# Sixteen trials of a minibinder against S-adenosyl-L-homocysteine hydrolase

The target is S-adenosyl-L-homocysteine hydrolase from Sphingomonadales, possibly a single domain of it.

Target sequence: MGNFIKSTLAAAVLLAVPLNAAHAACWTETAISAAKVRDMETMLMVSALRCRASDPGILPAYNNFVRASRVALTQVNDTLRRQFADQGGLNGYDRYVTSIANRYGAGAEGLNCDDMSSILAAAQAERGSLAGLARLATAANVEPVLTGSRCALVVASRR

Starting binder: MDFEEKIEELKDSENGQEFYILFLFLFQADQTGEDADELAEEKIEKLSENDEVDEEELELFKKILENFDDPMDVIVEVSDVFDA

Folding the sequences together gives this model.
């Protein structure tokens, strides 16, 4: 007896998490594109900082890229925030983007500054096109670590 | 203690790498149009509640952030020390 208090009739509590977390957690093509661009931007940021001694123009070029792309990069961040609305909200988003910074900030060995400068120049040439930046990230083999399954086949509208 | 010496002391602290990642996170937020000041305040508040973070480390982090108005100057100085 007494278990009723412990149960707290928590059935209502379980129902208070109605979110179809599996569905809300899946990654749409738009969210995957945002993840690719966020990863590439982080890679270029770290590279610009680390390569500035050997390539003095790289950090100014990174700054110009970000300024020209600010609208697209803001949309990337907004898209990623929405991806985490049902995965811990702002705390989940914060952990996700921090993990990106950690991944690139920790792994500088073997960095090819000429390659990074070339990718940055290509990024500048996209002039803030989100679709262009996503295609560039794919061509540069940027592979984001997704926190869930892709929606693609379910949403592919074959249906 | 000058600005570079503060950064070196933070780098050598137990959580130095975690603070480096926070500097990168805040710089990127500023560059992409997010409110880096608000994010920094939120991070500082969470860190002040974390028993594993030394109050001296947190004070160094705050002083480094406050040293320049330009986030670019901060991250350049920080990375010069951390990546040295």
């Amino acid at each position: 007896m007494g278990n009723f208090i412990k149960s707290t009739l928590a059935a209502a509590v379980l129902l208070a998490v109605p979110l179809n977390a599996a569905h809300a957690a899946c990654w749409t093509e738009t969210a995957i594109s945002a993840a690719k661009v966020r990863d590439m931007e982080t890679m270029l940021m770290v590279s610009a900082l680390r390569c500035r001694a050997s390539d003095p123009g790289i950090l100014p070029a990174y700054n110009n890229f970000v300024r020209a792309s600010r609208v697209a990069l803001t949309q990337v961040n907004d898209t990623l925030r929405r991806q985490f609305a049902d995965q811990g909200g702002l705390n989940g988003y914060d952990r996700y983007v921090t993990s990106i910074a950690n991944r690139y900030g920790a792994g500088a060995e073997g960095l090819n500054c000429d390659d990074m400068s070339s990718i940055l120049a290509a990024a500048q040439a996209e002039r803030g096109s989100l679709a262009g930046l996503a295609r560039l990230a794919t061509a540069a083999n940027v592979e984001p670590v997704l926190t869930g399954s892709r929606c693609a086949l379910v949403v592919a509208s074959r249906r | 203690m000058d600005f570079e010496e503060k950064i070196e002391e933070l780098k050598d602290s137990e959580n130095g790498q975690e603070f480096y990642i926070l500097f990168l996170f805040l710089f990127q937020a500023d560059q992409t149009g997010e409110d880096a000041d608000e994010l920094a305040e939120e991070k500082i508040e969470k860190l002040s509640e974390n028993d594993e973070v030394d109050e001296e480390e947190l004070e160094l982090f705050k002083k480094i952030l406050e040293n320049f108005d330009d986030p670019m100057d901060v991250i350049v100085e920080v990375s010069d020390v951390f990546d040295a």

All structures and binding outcomes described here were computed by a structure prediction model; none was measured in a laboratory.

Trial 1. The parent, meaning the best design so far, was here the starting binder, and the mutation was F25Y in helix 2. The sequence containing F25Y was predicted to bind the target more tightly. Phe25 had packed against the target's Val97. Tyr25 kept that contact and added a hydrogen bond to the target's Asp94, while the binder's Ser79 lost its hydrogen bond to the target's Arg52. The likely reason is that tyrosine keeps the aromatic ring and adds a hydroxyl that can pair with an acid. F25Y was carried forward.

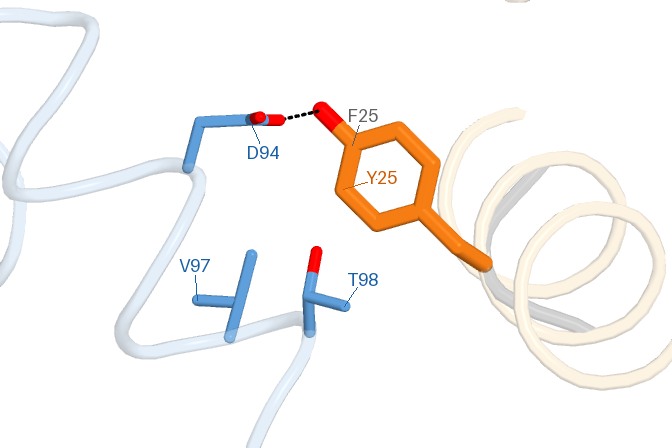
Close-up of F25Y with the target's Asp94, Val97 and Thr98; the old side chain is gray, the new one orange and the target's residues blue. Only one of the repeated predictions is pictured each time, with dashes for its possible hydrogen bonds; a bond that most other predictions lack is treated as absent in the text.

Trial 2. The mutation was Y20F, also in helix 2. Y20F was predicted to be binding-neutral, and the parent stayed as it was. Tyr20 had only marginal contact with the target's Arg50 and Gly105, and Phe20 had the same. Elsewhere, the binder's Glu34 lost a hydrogen bond to the target's Tyr93. Presumably the hydroxyl mattered little because it was making no steady contact.

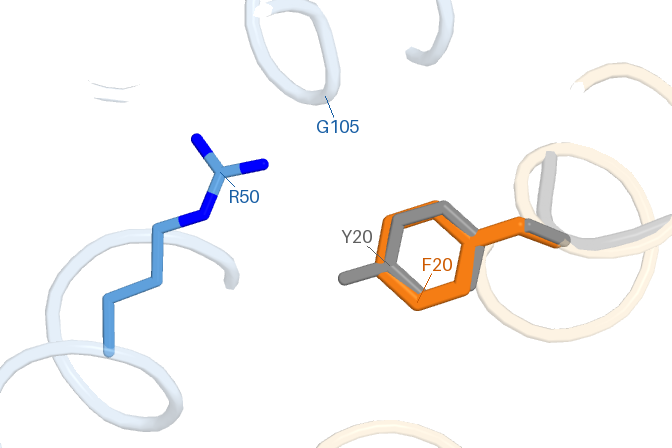
Close-up of Y20F with the target's Arg50 and Gly105.

Trial 3. The mutation was D80N, in helix 5. In the D80N variant, recognition of the target was predicted to be intact, and the parent was kept. Asp80 had formed a salt bridge with the target's Arg52; Asn80 replaced it with a hydrogen bond to the same arginine. An uncharged polar side chain seems to have been an adequate partner here.

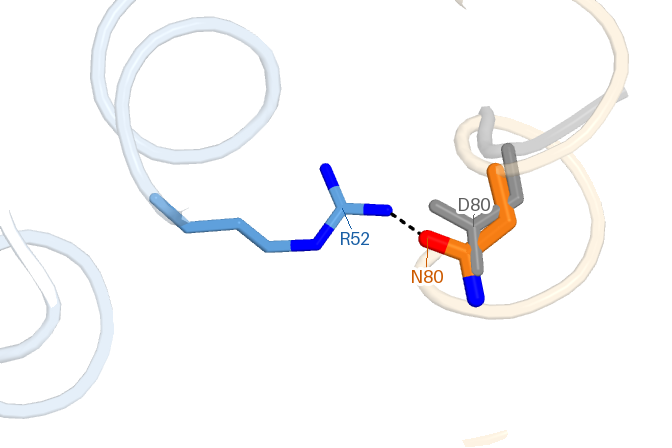
Close-up of D80N with the target's Arg52.

Trial 4. Two mutations came together, I21S in helix 2 and V76N in helix 5. The sequence containing I21S and V76N was predicted to bind the target much more loosely, so neither was kept. Ile21 had packed on the target's Ala101, Asn102 and Gly105. Ser21 no longer packed on Gly105, though it gained a hydrogen bond to Asn102. Asn76 kept the backbone hydrogen bond to Arg52 and added one from its side chain. The binder's Gln31 and Met72 both lost contacts with the target's Asn63. Loss of nonpolar surface at position 21 may have contributed, but the pair was never separated.

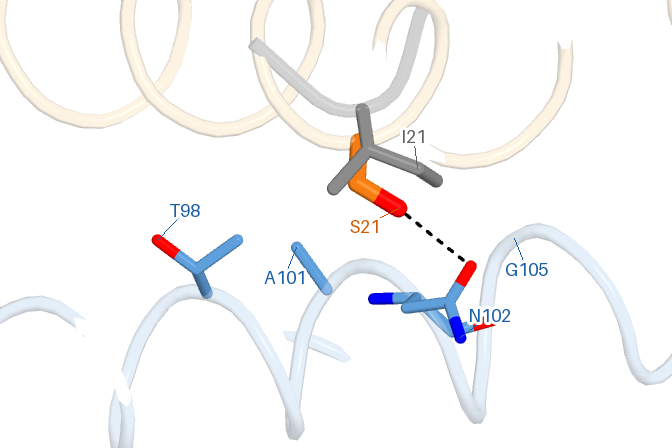
Close-up of I21S with the target's Thr98, Ala101, Asn102 and Gly105.

Trial 5. The pair was L24M in helix 2 and K46E in helix 3. L24M with K46E was predicted to be a loss for binding, and the parent stood. Met24 kept Leu24's packing on the target's Met45 and also reached Gly105. Lys46 had hydrogen-bonded to the target's Asn91, whereas Glu46 made no steady contact. Ser79 regained its hydrogen bond to Arg52, and Glu34 lost the one to Tyr93. These mixed changes do not explain the result clearly, nor show which mutation was responsible.

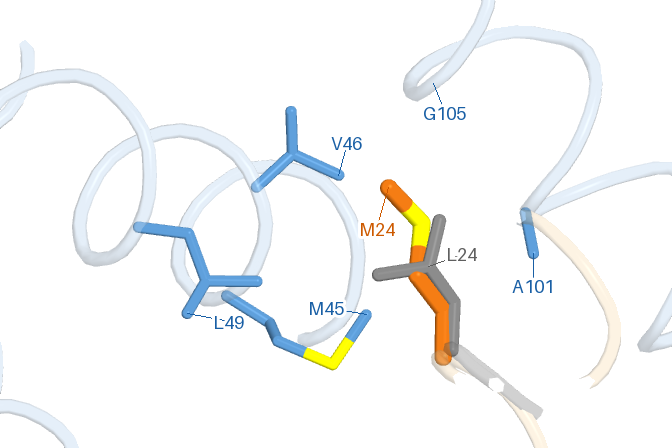
Close-up of L24M with the target's Met45, Val46, Leu49, Ala101 and Gly105.

Trial 6. The mutation was V76I, in helix 5. In the V76I variant, recognition of the target was predicted to be intact, and the parent was unchanged. The hydrogen bond from the backbone of residue 76 to Arg52 survived, and Ile76 added packing on the target's Leu59. One more carbon on an already nonpolar side chain probably changed too little to matter.

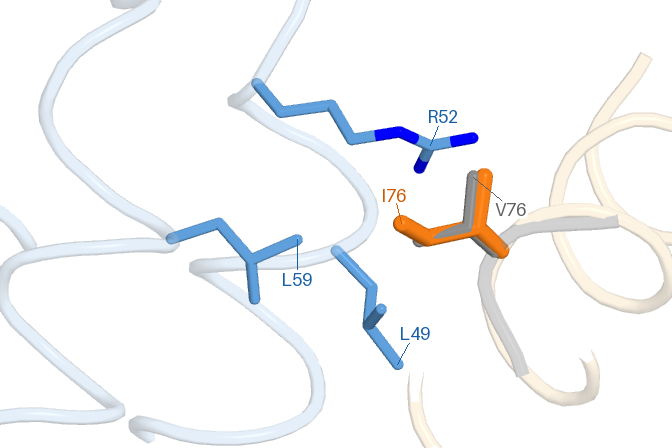
Close-up of V76I with the target's Leu49, Arg52 and Leu59.

Trial 7. The mutation was E34F, in a loop. The sequence containing E34F was predicted to bind the target much more loosely, and it was dropped. Glu34 had formed a salt bridge with the target's Arg81 and hydrogen bonds to Asn77 and Tyr93. Phe34 merely packed against Asn77 and Arg81, the binder's modelled placement shifted, and Gln31 lost its hydrogen bond to Asn63. The probable cause is that phenylalanine has no charge to offer an arginine and cannot replace the lost hydrogen bonds.

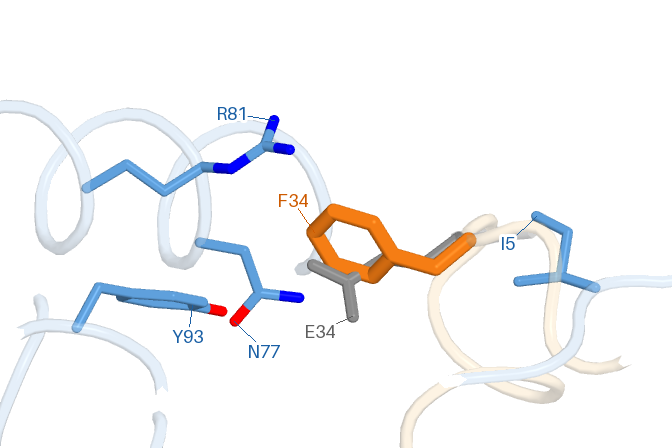
Close-up of E34F with the target's Ile5, Asn77, Arg81 and Tyr93.

Trial 8. The pair was L24Y in helix 2 and D83Y in helix 5. L24Y with D83Y was predicted to be a severe loss for binding, and the parent stayed. Leu24 had packed on Met45, and Asp83 had formed a salt bridge with the target's Arg50. The model did not settle on a trustworthy placement for the double mutant, so its new contacts cannot be read. Tyrosine is bulkier than leucine and lacks aspartate's charge, so either change could plausibly have hurt; the trial does not say which did.

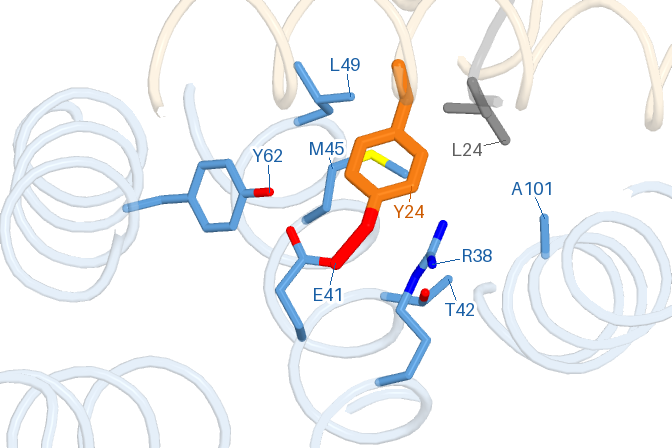
Close-up of L24Y with the target's Arg38, Glu41, Thr42, Met45, Leu49, Tyr62 and Ala101.

Trial 9. The mutation was Q17D, in helix 2. In the Q17D variant, recognition of the target was predicted to be intact, and the parent was retained. Gln17 had made only slight contact with the target's Gly105 and Ala106, and Asp17 made none that lasted. Ser79 regained its hydrogen bond to Arg52. With so little contact to lose, the position was probably tolerant.

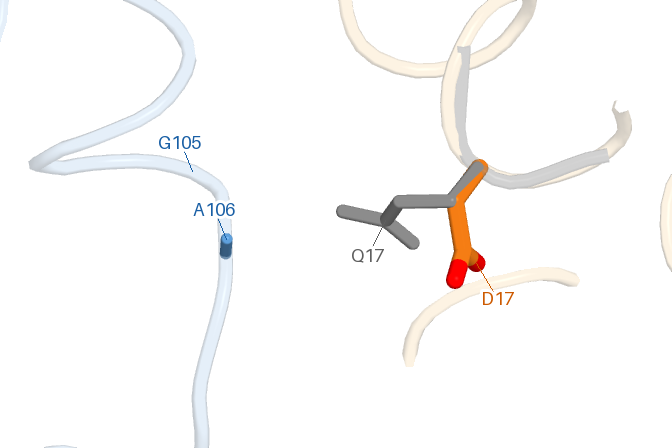
Close-up of Q17D with the target's Gly105 and Ala106.

Trial 10. The mutation was T32Q, in helix 2. The sequence containing T32Q was predicted to bind the target more tightly. Thr32 had packed on the target's Leu73, hydrogen-bonded to Asn77, and used its backbone to hydrogen-bond to Thr74. Gln32 kept the Leu73 and Asn77 contacts, lost the one to Thr74, and gained a hydrogen bond to Glu41. Ser79 regained its bond to Arg52, while Glu34 lost the one to Tyr93. The longer amide side chain probably helped by reaching an additional polar partner. T32Q joined F25Y in the parent.

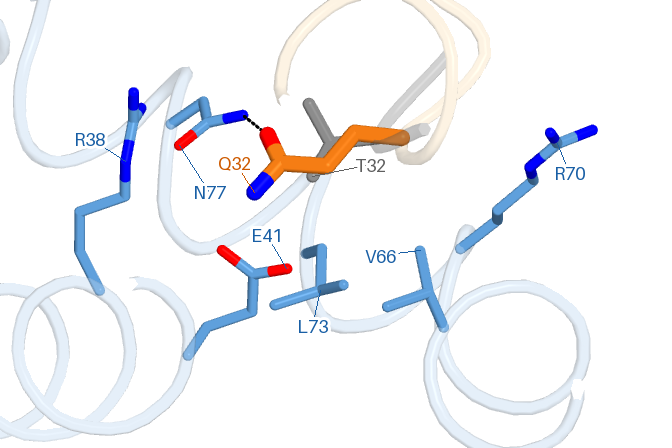
Close-up of T32Q with the target's Arg38, Glu41, Val66, Arg70, Leu73 and Asn77.

Trial 11. The mutation was K43R, in helix 3. K43R was predicted to be binding-neutral, and the parent did not change. Lys43 had formed a salt bridge with Asp94; Arg43 instead hydrogen-bonded to the target's Thr98. Ser79 also lost its hydrogen bond to Arg52. One polar contact seems to have stood in for another.

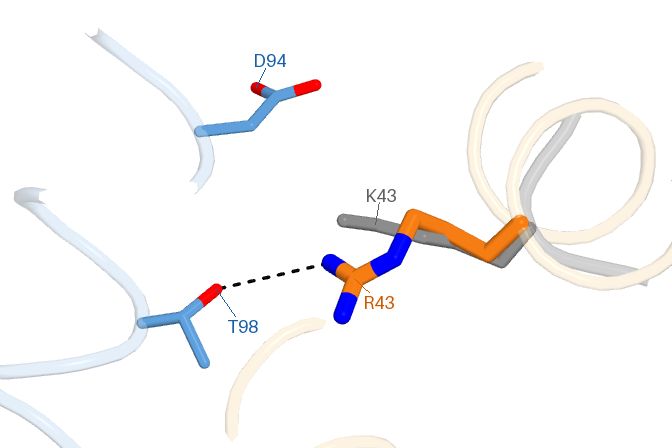
Close-up of K43R with the target's Asp94 and Thr98.

Trial 12. The pair was Q28W and Q32K, both in helix 2. In the Q28W and Q32K variant, recognition of the target was predicted to be much poorer, and both were discarded. Gln28 had hydrogen-bonded to the target's Arg38, Glu41 and Thr42 and packed on Met45; Gln32 had bonded to Glu41 and Asn77 and packed on Leu73. No reliable placement emerged for the double mutant, so its contacts are unknown. A large, mostly nonpolar tryptophan is a doubtful substitute for glutamine among so many polar partners, though the effect of Q32K was not isolated.

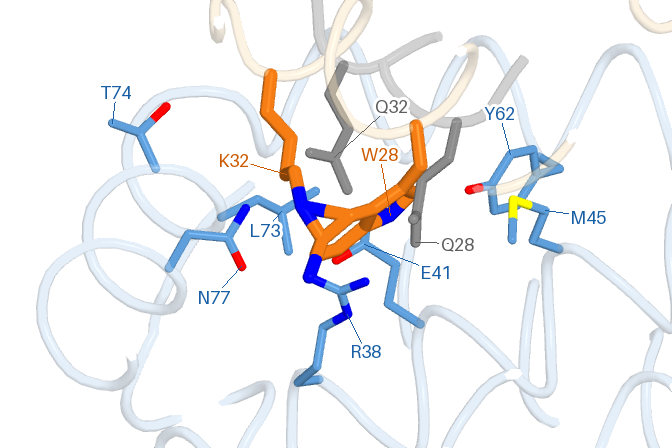
Close-up of Q28W and Q32K with the target's Arg38, Glu41, Met45, Tyr62, Leu73, Thr74 and Asn77.

Trial 13. The mutation was S79D, in helix 5. The sequence containing S79D was predicted to bind the target with unchanged tightness, and the parent was kept. Ser79 had hydrogen-bonded to Arg52, and Asp79 formed a salt bridge with it. Since Asp80 is also an acid that pairs with Arg52, a second one may have been largely redundant.

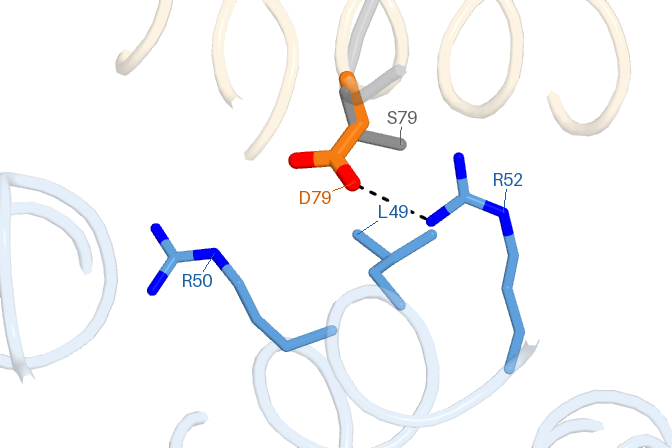
Close-up of S79D with the target's Leu49, Arg50 and Arg52.

Trial 14. The pair was E42R and K46I, both in helix 3. E42R with K46I was predicted to be a gain for binding. Glu42 had made no steady contact; Arg42 formed a salt bridge with Asp94 and packed on the target's Leu90. Lys46 had hydrogen-bonded to Asn91, which Ile46 only grazed. Tyr25 also came to pack on Asp94. The new pairing of opposite charges is a plausible source of the improvement, but the two mutations were not tested apart. Both were carried forward.

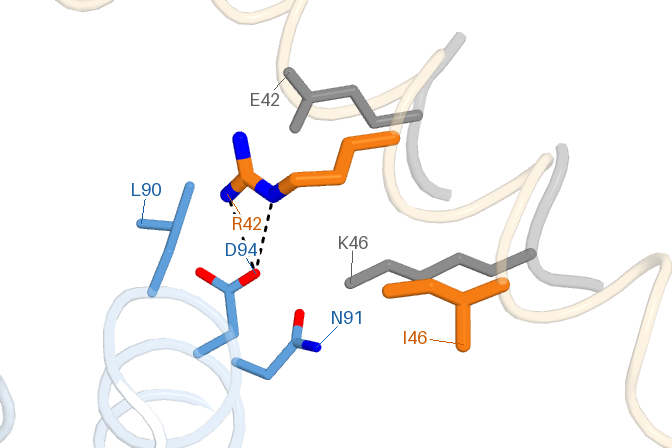
Close-up of E42R and K46I with the target's Leu90, Asn91 and Asp94.

Trial 15. The mutation was S79L, in helix 5. In the S79L variant, recognition of the target was predicted to be intact, and the parent stayed. Ser79's hydrogen bond to Arg52 gave way to packing by Leu79 on the target's Leu49. Tyr20 gained hydrogen bonds to Arg50 and to the backbone of Gly105, and Val76 packed on Arg52. The nonpolar contact may simply have offset the lost polar one.

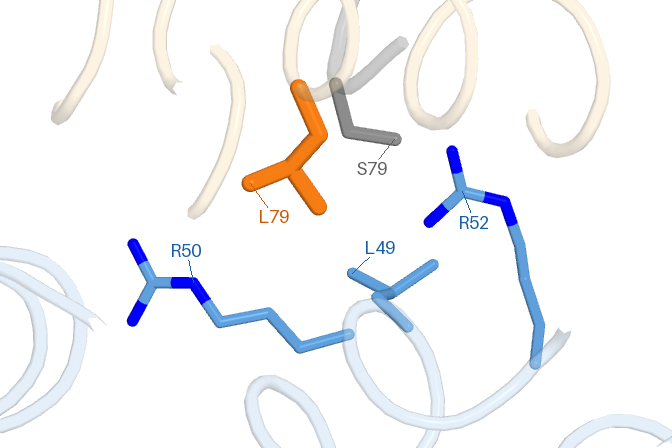
Close-up of S79L with the target's Leu49, Arg50 and Arg52.

Trial 16. The mutation was Y20F again, now on the improved parent. The sequence containing Y20F was predicted to bind the target with unchanged tightness, and it was not adopted. Both Tyr20 and Phe20 made only slight contact with Gly105, so the hydroxyl again appears dispensable.

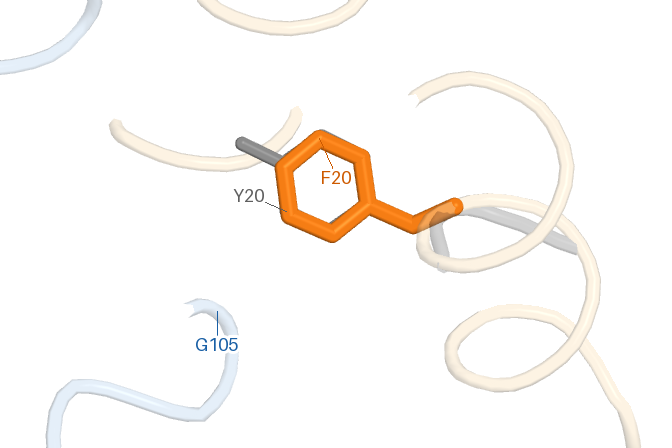
Close-up of Y20F with the target's Gly105.

The best design was therefore the one from trial 14, carrying F25Y, T32Q, E42R and K46I. It was predicted to bind far better than the starting binder.

Final binder: MDFEEKIEELKDSENGQEFYILFLYLFQADQQGEDADELAERKIEILSENDEVDEEELELFKKILENFDDPMDVIVEVSDVFDA

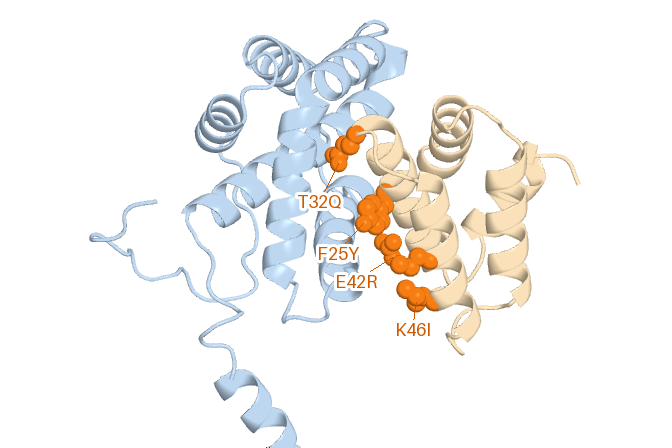
The whole final complex, with the target pale blue, the binder pale orange, and the side chains that differ from the start shown as orange spheres.

The predictions favor a helix 2 that mixes nonpolar and polar side chains. Ile21, Leu24 and Phe27 supply nonpolar packing on the target's Ala101, Met45 and Tyr62, among others. Serine at 21 and tyrosine at 24 appeared only in pairs that fared much worse, so caution there is sensible but unproven, and Phe27 was never varied. Position 25 favors tyrosine, an aromatic ring with a hydroxyl near Asp94. Position 32 favors glutamine over threonine, and Gln28 is best left alone, given its many polar partners.

In the loop, Glu34 should stay acidic to pair with Arg81; phenylalanine there was strongly disfavored. In helix 3, an arginine at 42 is promising opposite Asp94, although its benefit was never separated from that of K46I. In helix 5, Arg52 accepts varied partners: changes at 79 and the swap of Asp80 for asparagine were all neutral. Asp83 pairs with Arg50 and is prudent to keep, though its loss was tested only alongside L24Y. Positions 17 and 20, with their slight contacts, offer little to gain from the changes tried.